Mutating a helical minibinder against an acriflavin resistance protein

The starting design was an 83-residue minibinder that rested two helices against an acriflavin resistance protein from Myxococcota. All structures and binding effects described here came from computation, and none was measured.

Target sequence: MWNLLGLRVGVPIDALRWLLERVAKSGKVKDPVLTEVPPGIRITATVDLMKTPVRASAVVYIDRMVLTPAQLRIETRLEEIWMEVQGEVQSPVAALIKSGALDLSKPGNLAKYMPLPPTVVEARENRIVVDLMKDPKIADNPMVQRILPLVTPVVTAYGLETDDDHLEVMFRPLPEGLRPAASAIRRHLVRPGIQRIRALLPG

Starting design: DVRRDRRDRRNRRVARLFRRAAAELRRDRGGSGDSREEIQFLIFFLRIYIEYLRKNDPDDPSARAIIRRAERLLPEAERLLRA

The predicted pose of the binder on its target:
């Protein structure tokens, strides 16, 4: 359903729930729950931390999203974080959670105590910024490298918000104007045509 | 002070639990991937605990003694992670 802004595409949030249930079956995350907290989403799940089952929850907001051929940057803000020890477990993790020693209002400050994957480019306060193009599996994917230079000068995704049981993906047309879009179309339509001609010649 | 006594008992209990967890990981180092992940979490939570004590009880001799014991445990945990 298009709204008055005209550039929103909704994905039913139940599709995300289905995906999380499949991931949970294969991993160490149990009983995942997605709850809409517009414009964000609450993710709740049970994880095992040093043999301590912990029910953890956070609301994730996407403050900014940048999609170009060179970066897929997602600036997130985590709020309303809680952790609850499940059962009667005698562990150091359980004691720390119950004591309040973990400052859950600033989860990015906790990240400095862990080795972070290269995709995490900033972690501070309640802010975590990722760039998925720092993962070679995404950056070097032939479909990503073929499609993004053609599409992103014409239309790109700039935001994610929840609304009315949907995850709304927000798109911006002509993010750099008409000239870069026209130039990108010319370059990428001409190049594939040349390569098809080359493929026909040596054989 | 009743509040100080409760914090001291809690801190000593937490320290004992960390030492027990580290000892169990030493006995279980048979090379499973789960053991390595658990050592990483041990290091992570131990560093948070040390910082918590420094921030909240910086001049308490009991807290300083616990910090020194925890700081000795960190190199052992890091060696286990690399082994």
């Amino acid at each position: 359903m298009w709204n008055l802004l005209g550039l929103r595409v909704g994905v039913p949030i139940d599709a995300l729930r289905w995906l999380l249930e499949r991931v949970a079956k294969s991993g160490k995350v149990k009983d995942p729950v997605l709850t809409e907290v517009p414009p964000g989403i609450r993710i709740t799940a049970t994880v095992d931390l040093m043999k301590t089952p912990v029910r953890a929850s956070a609301v994730v907001y996407i403050d900014r999203m940048v999609l170009t051929p060179a970066q897929l940057r997602i600036e997130t803000r985590l709020e309303e974080i809680w952790m609850e020890v499940q059962g009667e477990v005698q562990s150091p993790v359980a004691a720390l959670i119950k004591s309040g020693a973990l400052d859950l209002s600033k989860p990015g400050n906790l990240a400095k105590y862990m080795p972070l994957p290269p995709t995490v480019v900033e972690a501070r306060e309640n802010r975590i910024v990722v760039d998925l193009m720092k993962d070679p599996k995404i950056a070097d994917n032939p479909m990503v490298q073929r499609i993004l230079p053609l599409v992103t000068p014409v239309v790109t995704a700039y935001g994610l918000e929840t609304d009315d049981d949907h995850l709304e993906v927000m798109f911006r047309p002509l993010p750099e104007g008409l000239r870069p879009a026209a130039s990108a179309i010319r370059r990428h339509l001409v190049r594939p045509g040349i390569q098809r001609i080359r493929a026909l010649l040596p054989g | 002070d009743v509040r100080r006594d409760r914090r001291d008992r809690r801190n000593r209990r937490v320290a004992r639990l960390f030492r027990r967890a580290a000892a169990e990981l030493r006995r279980d180092r048979g090379g499973s991937g789960d053991s390595r992940e658990e050592i990483q979490f041990l290091i992570f939570f131990l560093r948070i605990y040390i910082e918590y004590l420094r921030k909240n009880d910086p001049d308490d001799p009991s807290a300083r003694a616990i910090i020194r014991r925890a700081e000795r445990l960190l190199p052992e945990a890091e060696r286990l992670l690399r082994a």

The binder's first helix laid Val14, Leu17, Phe18 and Ala21 against the target around Pro92 and Leu96. From its second helix, Phe41, Phe44, Phe45, Ile48 and Tyr49 covered a hydrophobic surface that included the target's Leu49, Met50, Leu96, Leu102, Leu110 and Tyr113. Each subsequent design carried binder mutations made in the baseline, the best design up to that point.

The first design, E37K, was a predicted downgrade to binding. The binder's Glu37 had formed a salt bridge with the target's Lys28, and the mutant could not be placed reliably. With nothing else changed, reversing the charge may have turned attraction into repulsion.

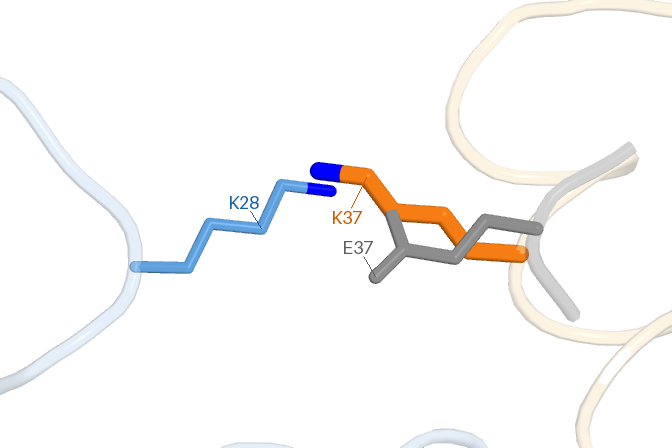
E37K laid onto the earlier pose near the target's Lys28, with the old side chain gray, the new one orange and target residues blue. In every panel, a dashed line is a polar contact in that particular model; only those that persist from model to model count as bonds in the text.

Carrying Y52M, the binder was expected to attach less firmly. Tyr52, on its second helix, had packed against Ala101 in a target loop. The methionine version had no dependable pose, perhaps because a flexible chain replaced a flat ring poorly.

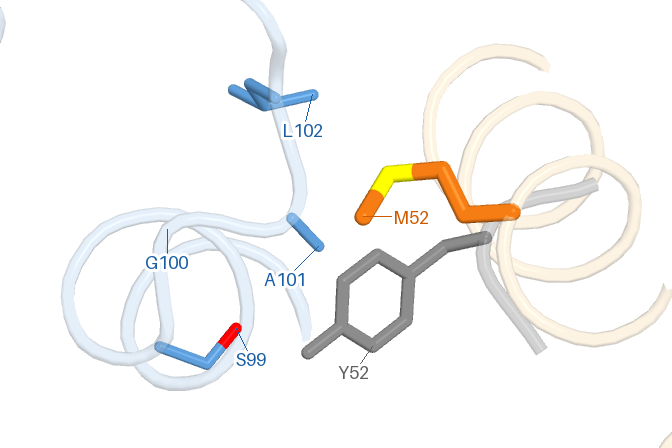
Y52M laid onto the earlier pose beside target residues Ser99 to Leu102.

For D28M with Y52H, predicted binding was lower. The binder's Asp28 lay in a loop without steady target contact, while histidine put a smaller ring where tyrosine had met the target's Ala101. The complex was uncertain, and this pair alone could not separate the two effects.

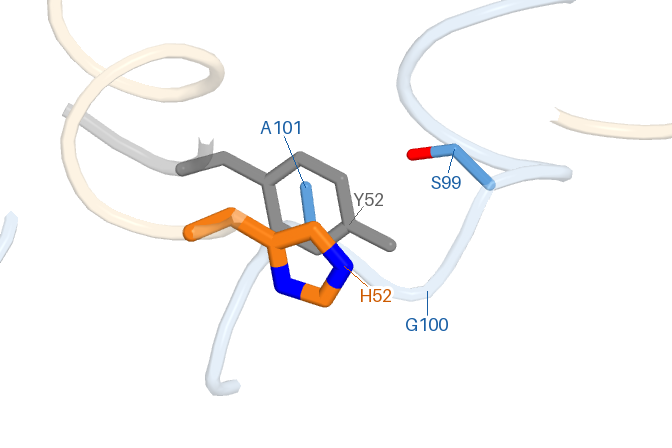
Y52H with the target's Ser99, Gly100 and Ala101.

L17I with R47F amounted to a computed step down. The binder's Leu17 had packed on the target's Ser91 and Pro92, and its Arg47 on the target's Tyr113. Isoleucine branches nearer the backbone and phenylalanine removes a charge, but without a credible pose neither could be singled out.

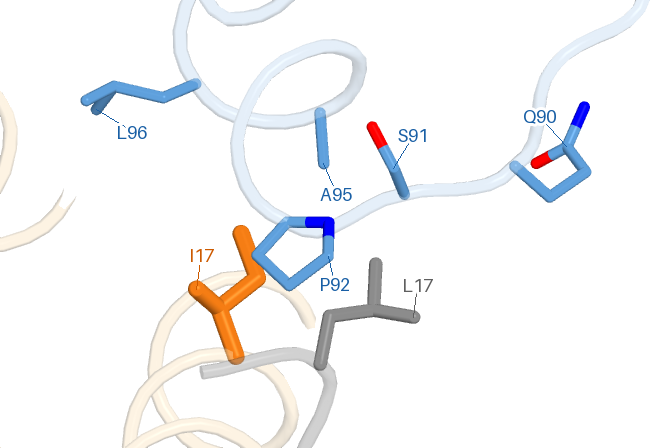
L17I beside the target's Gln90, Ser91, Pro92, Ala95 and Leu96.

With L42V, the modelled hold weakened. The binder's Leu42 had rested on the target's Met50, and the mutant's placement was unresolved. Valine, shorter and less favorable in a helix, may have struggled to maintain that contact.

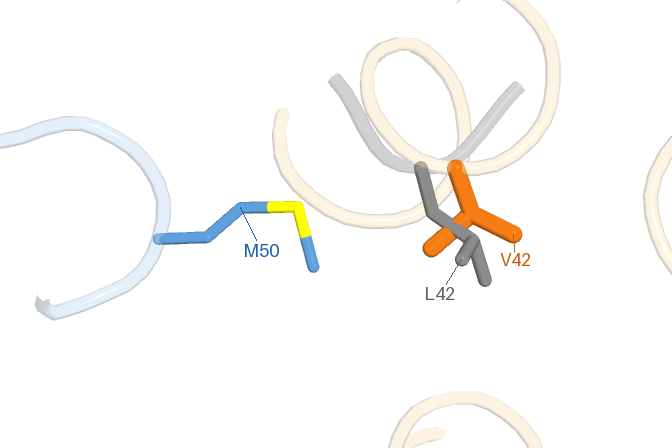
L42V next to the target's Met50.

Predicted binding fell for L42S with Y52H. Serine removed most of the hydrophobic side chain facing the target's Met50, while histidine again changed the ring facing its Ala101. No trustworthy arrangement emerged. The result agreed with a need for leucine at binder position 42, without isolating it.

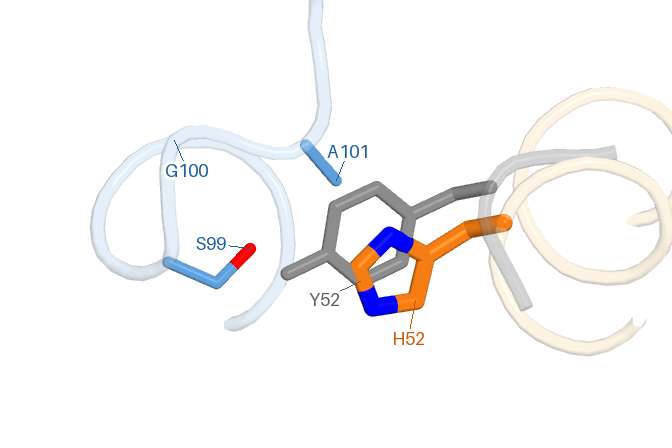
Y52H, from the pair with L42S, near the target's Ser99, Gly100 and Ala101.

F44M was a loss for computed binding. The binder's Phe44 had touched three target residues, Leu110, Tyr113 and Met114. Methionine kept the hydrophobic character but gave no reliable pose, suggesting that the broad aromatic face mattered.

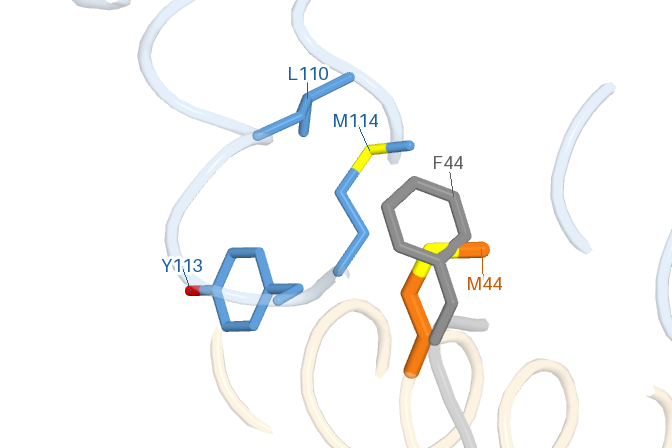
F44M among the target's Leu110, Tyr113 and Met114.

Bearing Y52S, the binder was predicted to hold less tightly, and its position became uncertain. Serine retained a hydroxyl group but probably offered too little surface to replace the ring against the target's Ala101.

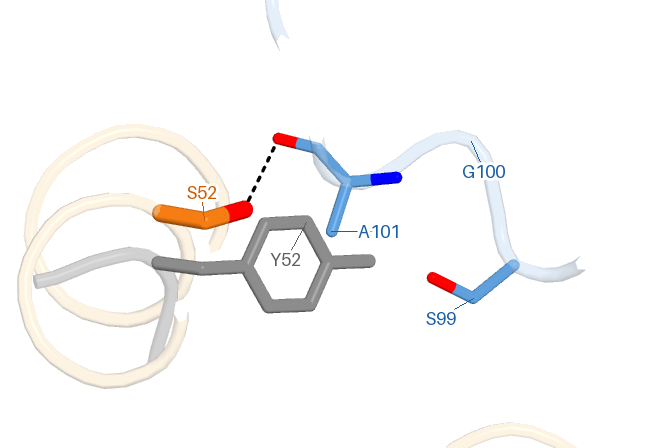
Y52S facing the target's Ser99, Gly100 and Ala101.

For F44D with E51P, expected binding dropped. Both original binder residues had packed on the target's Tyr113, and no convincing complex formed without them. Aspartate brought charge to a hydrophobic patch and proline tends to break helices, so either could have been responsible.

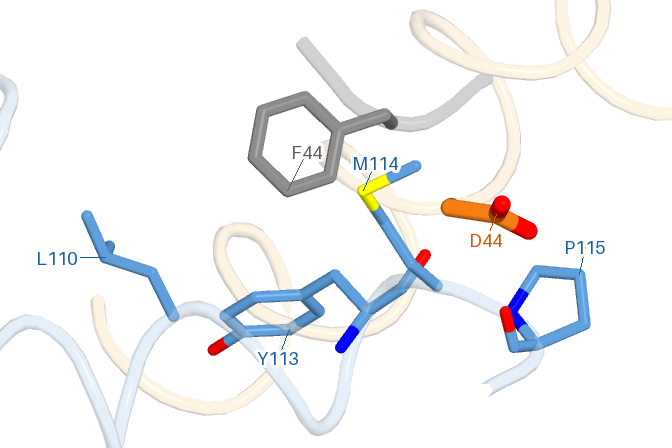
F44D laid onto the earlier pose by the target's Leu110, Tyr113, Met114 and Pro115.

Y52H alone was a predicted upgrade and became the baseline. Histidine packed on the target's Ala101 as tyrosine had, so the contact itself did not explain the gain. A compact, polar ring may have suited the exposed loop backbone. In hindsight, D28M and L42S were the likely liabilities in the earlier pairs.

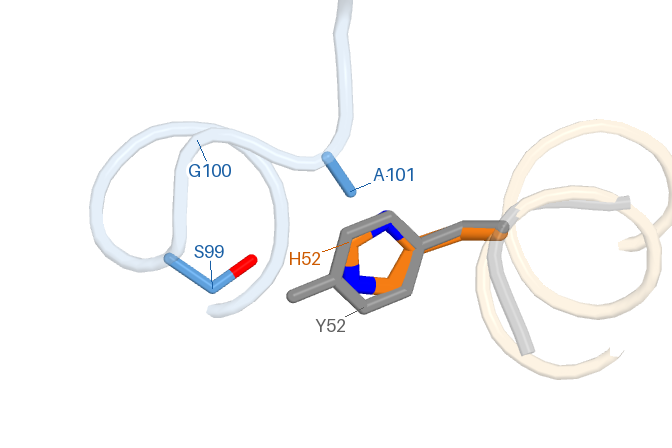
The single mutation Y52H beside the target's Ser99, Gly100 and Ala101.

Carrying L73I, the binder was expected to attach far less firmly, and it lacked a settled pose. Leu73 sat in the binder's third helix with no steady target contact, so the interface offered no explanation. The binder's own packing may have been disturbed.

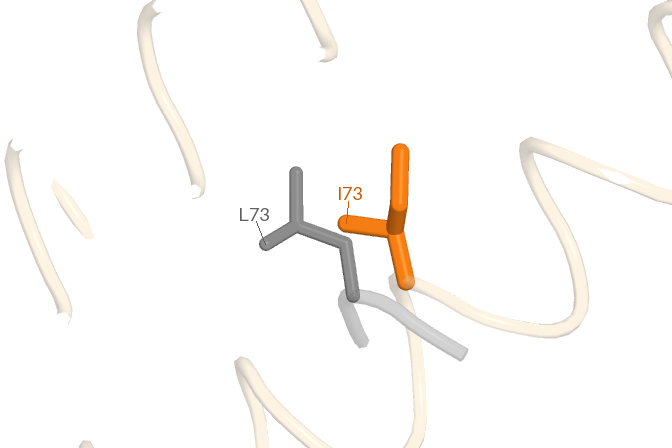
L73I, with no target residue close enough to be drawn.

For L17E, D28M and L42S together, predicted binding was much lower, with no dependable placement. Glutamate put a charge where leucine had met the target's Ser91 and Pro92, and serine shortened the side chain facing its Met50. Since D28M and L42S were already suspect, the result said little about L17E.

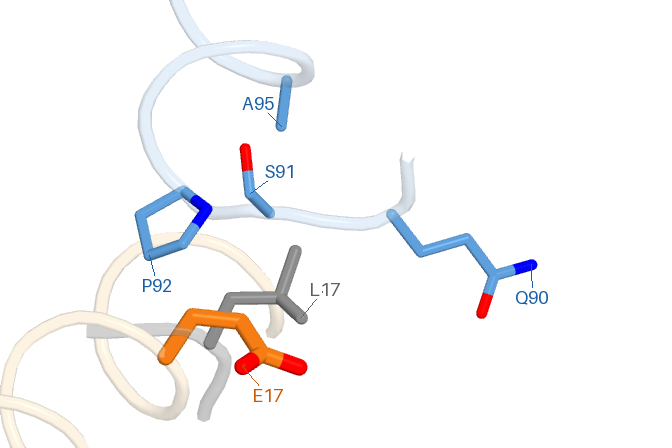
L17E near the target's Gln90, Ser91, Pro92 and Ala95.

E38Y was a large computed setback. In the baseline, the binder's Glu38 only grazed the target's Met50 and Lys51, and the mutant's position could not be established. A bulky ring may have fitted poorly among the existing neighbors, although so slight a contact left the cause unclear.

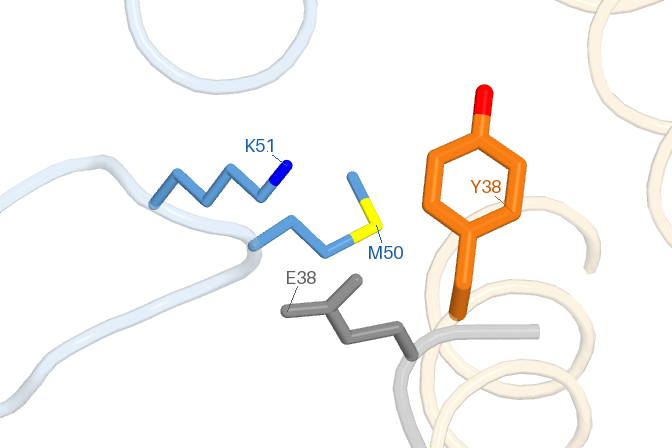
E38Y beside the target's Met50 and Lys51.

With H52D, the modelled grip was far weaker. The binder lost the ring that lay on the target's Ala101 and could no longer be placed with confidence. Like the methionine and serine results, this suggested that the position needed a ring.

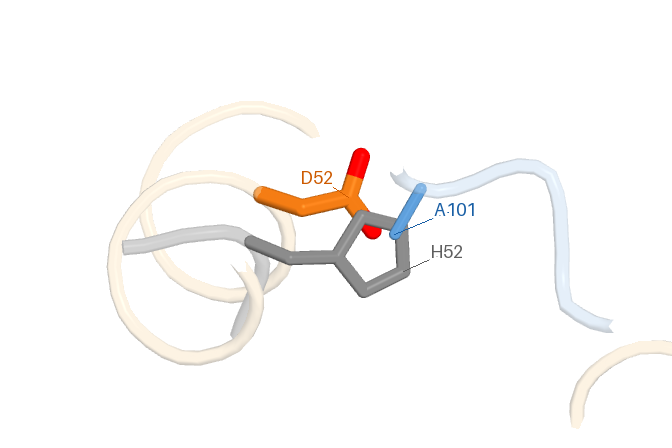
H52D next to the target's Ala101.

Predicted binding rose for Y49F, which was carried forward. Both rings packed on the target's Leu96. Removing the hydroxyl plausibly spared the binder the cost of holding a polar group against a hydrophobic side chain.

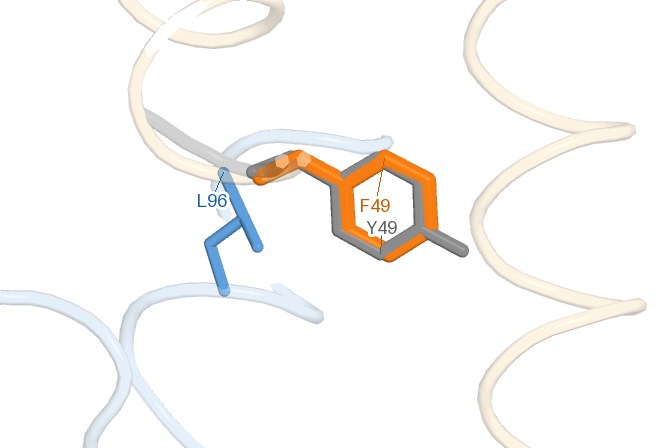
Y49F against the target's Leu96.

E37K, E38Y and F41E together were a computed improvement and formed the new baseline. The binder's Glu37 had by then barely reached the target's Lys28, whereas Lys37 formed a salt bridge with the target's Asp48 and a hydrogen bond to its backbone. Tyr38 packed on the target's Met50 and Lys51. Phe41 had touched the target's Leu49, Met50 and Met114; Glu41 kept the Leu49 contact and hydrogen-bonded to the Met50 backbone, despite lying near the like charge of Asp48. Elsewhere, the binder's Arg10 regained the target's Ser99, and its Val14 reached Ala95.

E37K and E38Y had each fared poorly alone on earlier baselines, so context evidently mattered. Replacing Phe41 may have made room for Tyr38, and Lys37 may have offset the neighboring acids, but no single mutation could be credited.

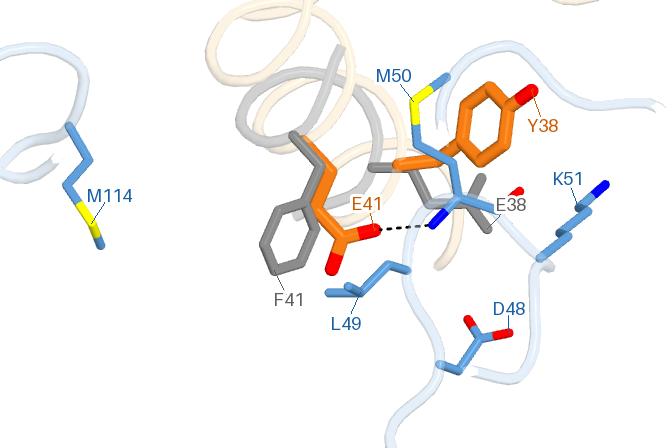
F41E and E38Y with the target's Asp48, Leu49, Met50, Lys51 and Met114.

Carrying L17E and R47H, the binder was expected to attach more firmly, and both were kept. Glu17 preserved leucine's packing on the target's Ser91 and Pro92 and added Gln90, a polar neighbor that may have suited it. His47 lay on the target's Tyr113, as arginine had. The binder also gained hydrogen bonds from Arg20 to Gln90 and from His52 to the Ala101 backbone, while its Ile48 and Glu51 stopped packing on Tyr113. The two mutations' contributions remained unseparated.

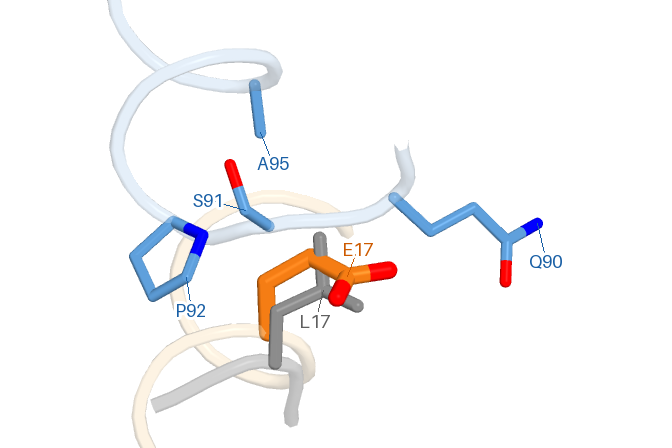
L17E, from the pair with R47H, beside the target's Gln90, Ser91, Pro92 and Ala95.

That design was the best overall, with a confidently modelled interface and predicted binding far better than at the start. It carried L17E, E37K, E38Y, F41E, R47H, Y49F and Y52H.

Final design: DVRRDRRDRRNRRVAREFRRAAAELRRDRGGSGDSRKYIQELIFFLHIFIEHLRKNDPDDPSARAIIRRAERLLPEAERLLRA

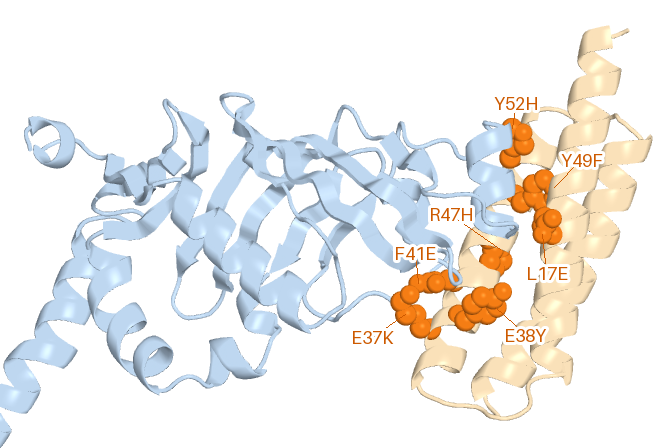
The final complex, with the target pale blue, the binder pale orange and the mutated side chains as orange spheres.

The predictions favored a hydrophobic center on the binder: phenylalanine at 44 against the target's Leu110, Tyr113 and Met114, phenylalanine at 49 against its Leu96, and leucine at 42 against its Met50. The binder's Val14, Phe18, Phe45 and Ile48 completed that surface but were never varied. Around it, the predictions preferred histidine at 52 beside the target's Ala101 and, as groups only, Lys37, Tyr38 and Glu41 along target residues Asp48 to Lys51, and Glu17 with His47 facing the target's Gln90 and Tyr113, respectively. They argued against removing the rings at binder positions 44 and 52, shortening Leu42, introducing E37K or E38Y alone, and assuming that positions away from the interface, such as Leu73, were free to change.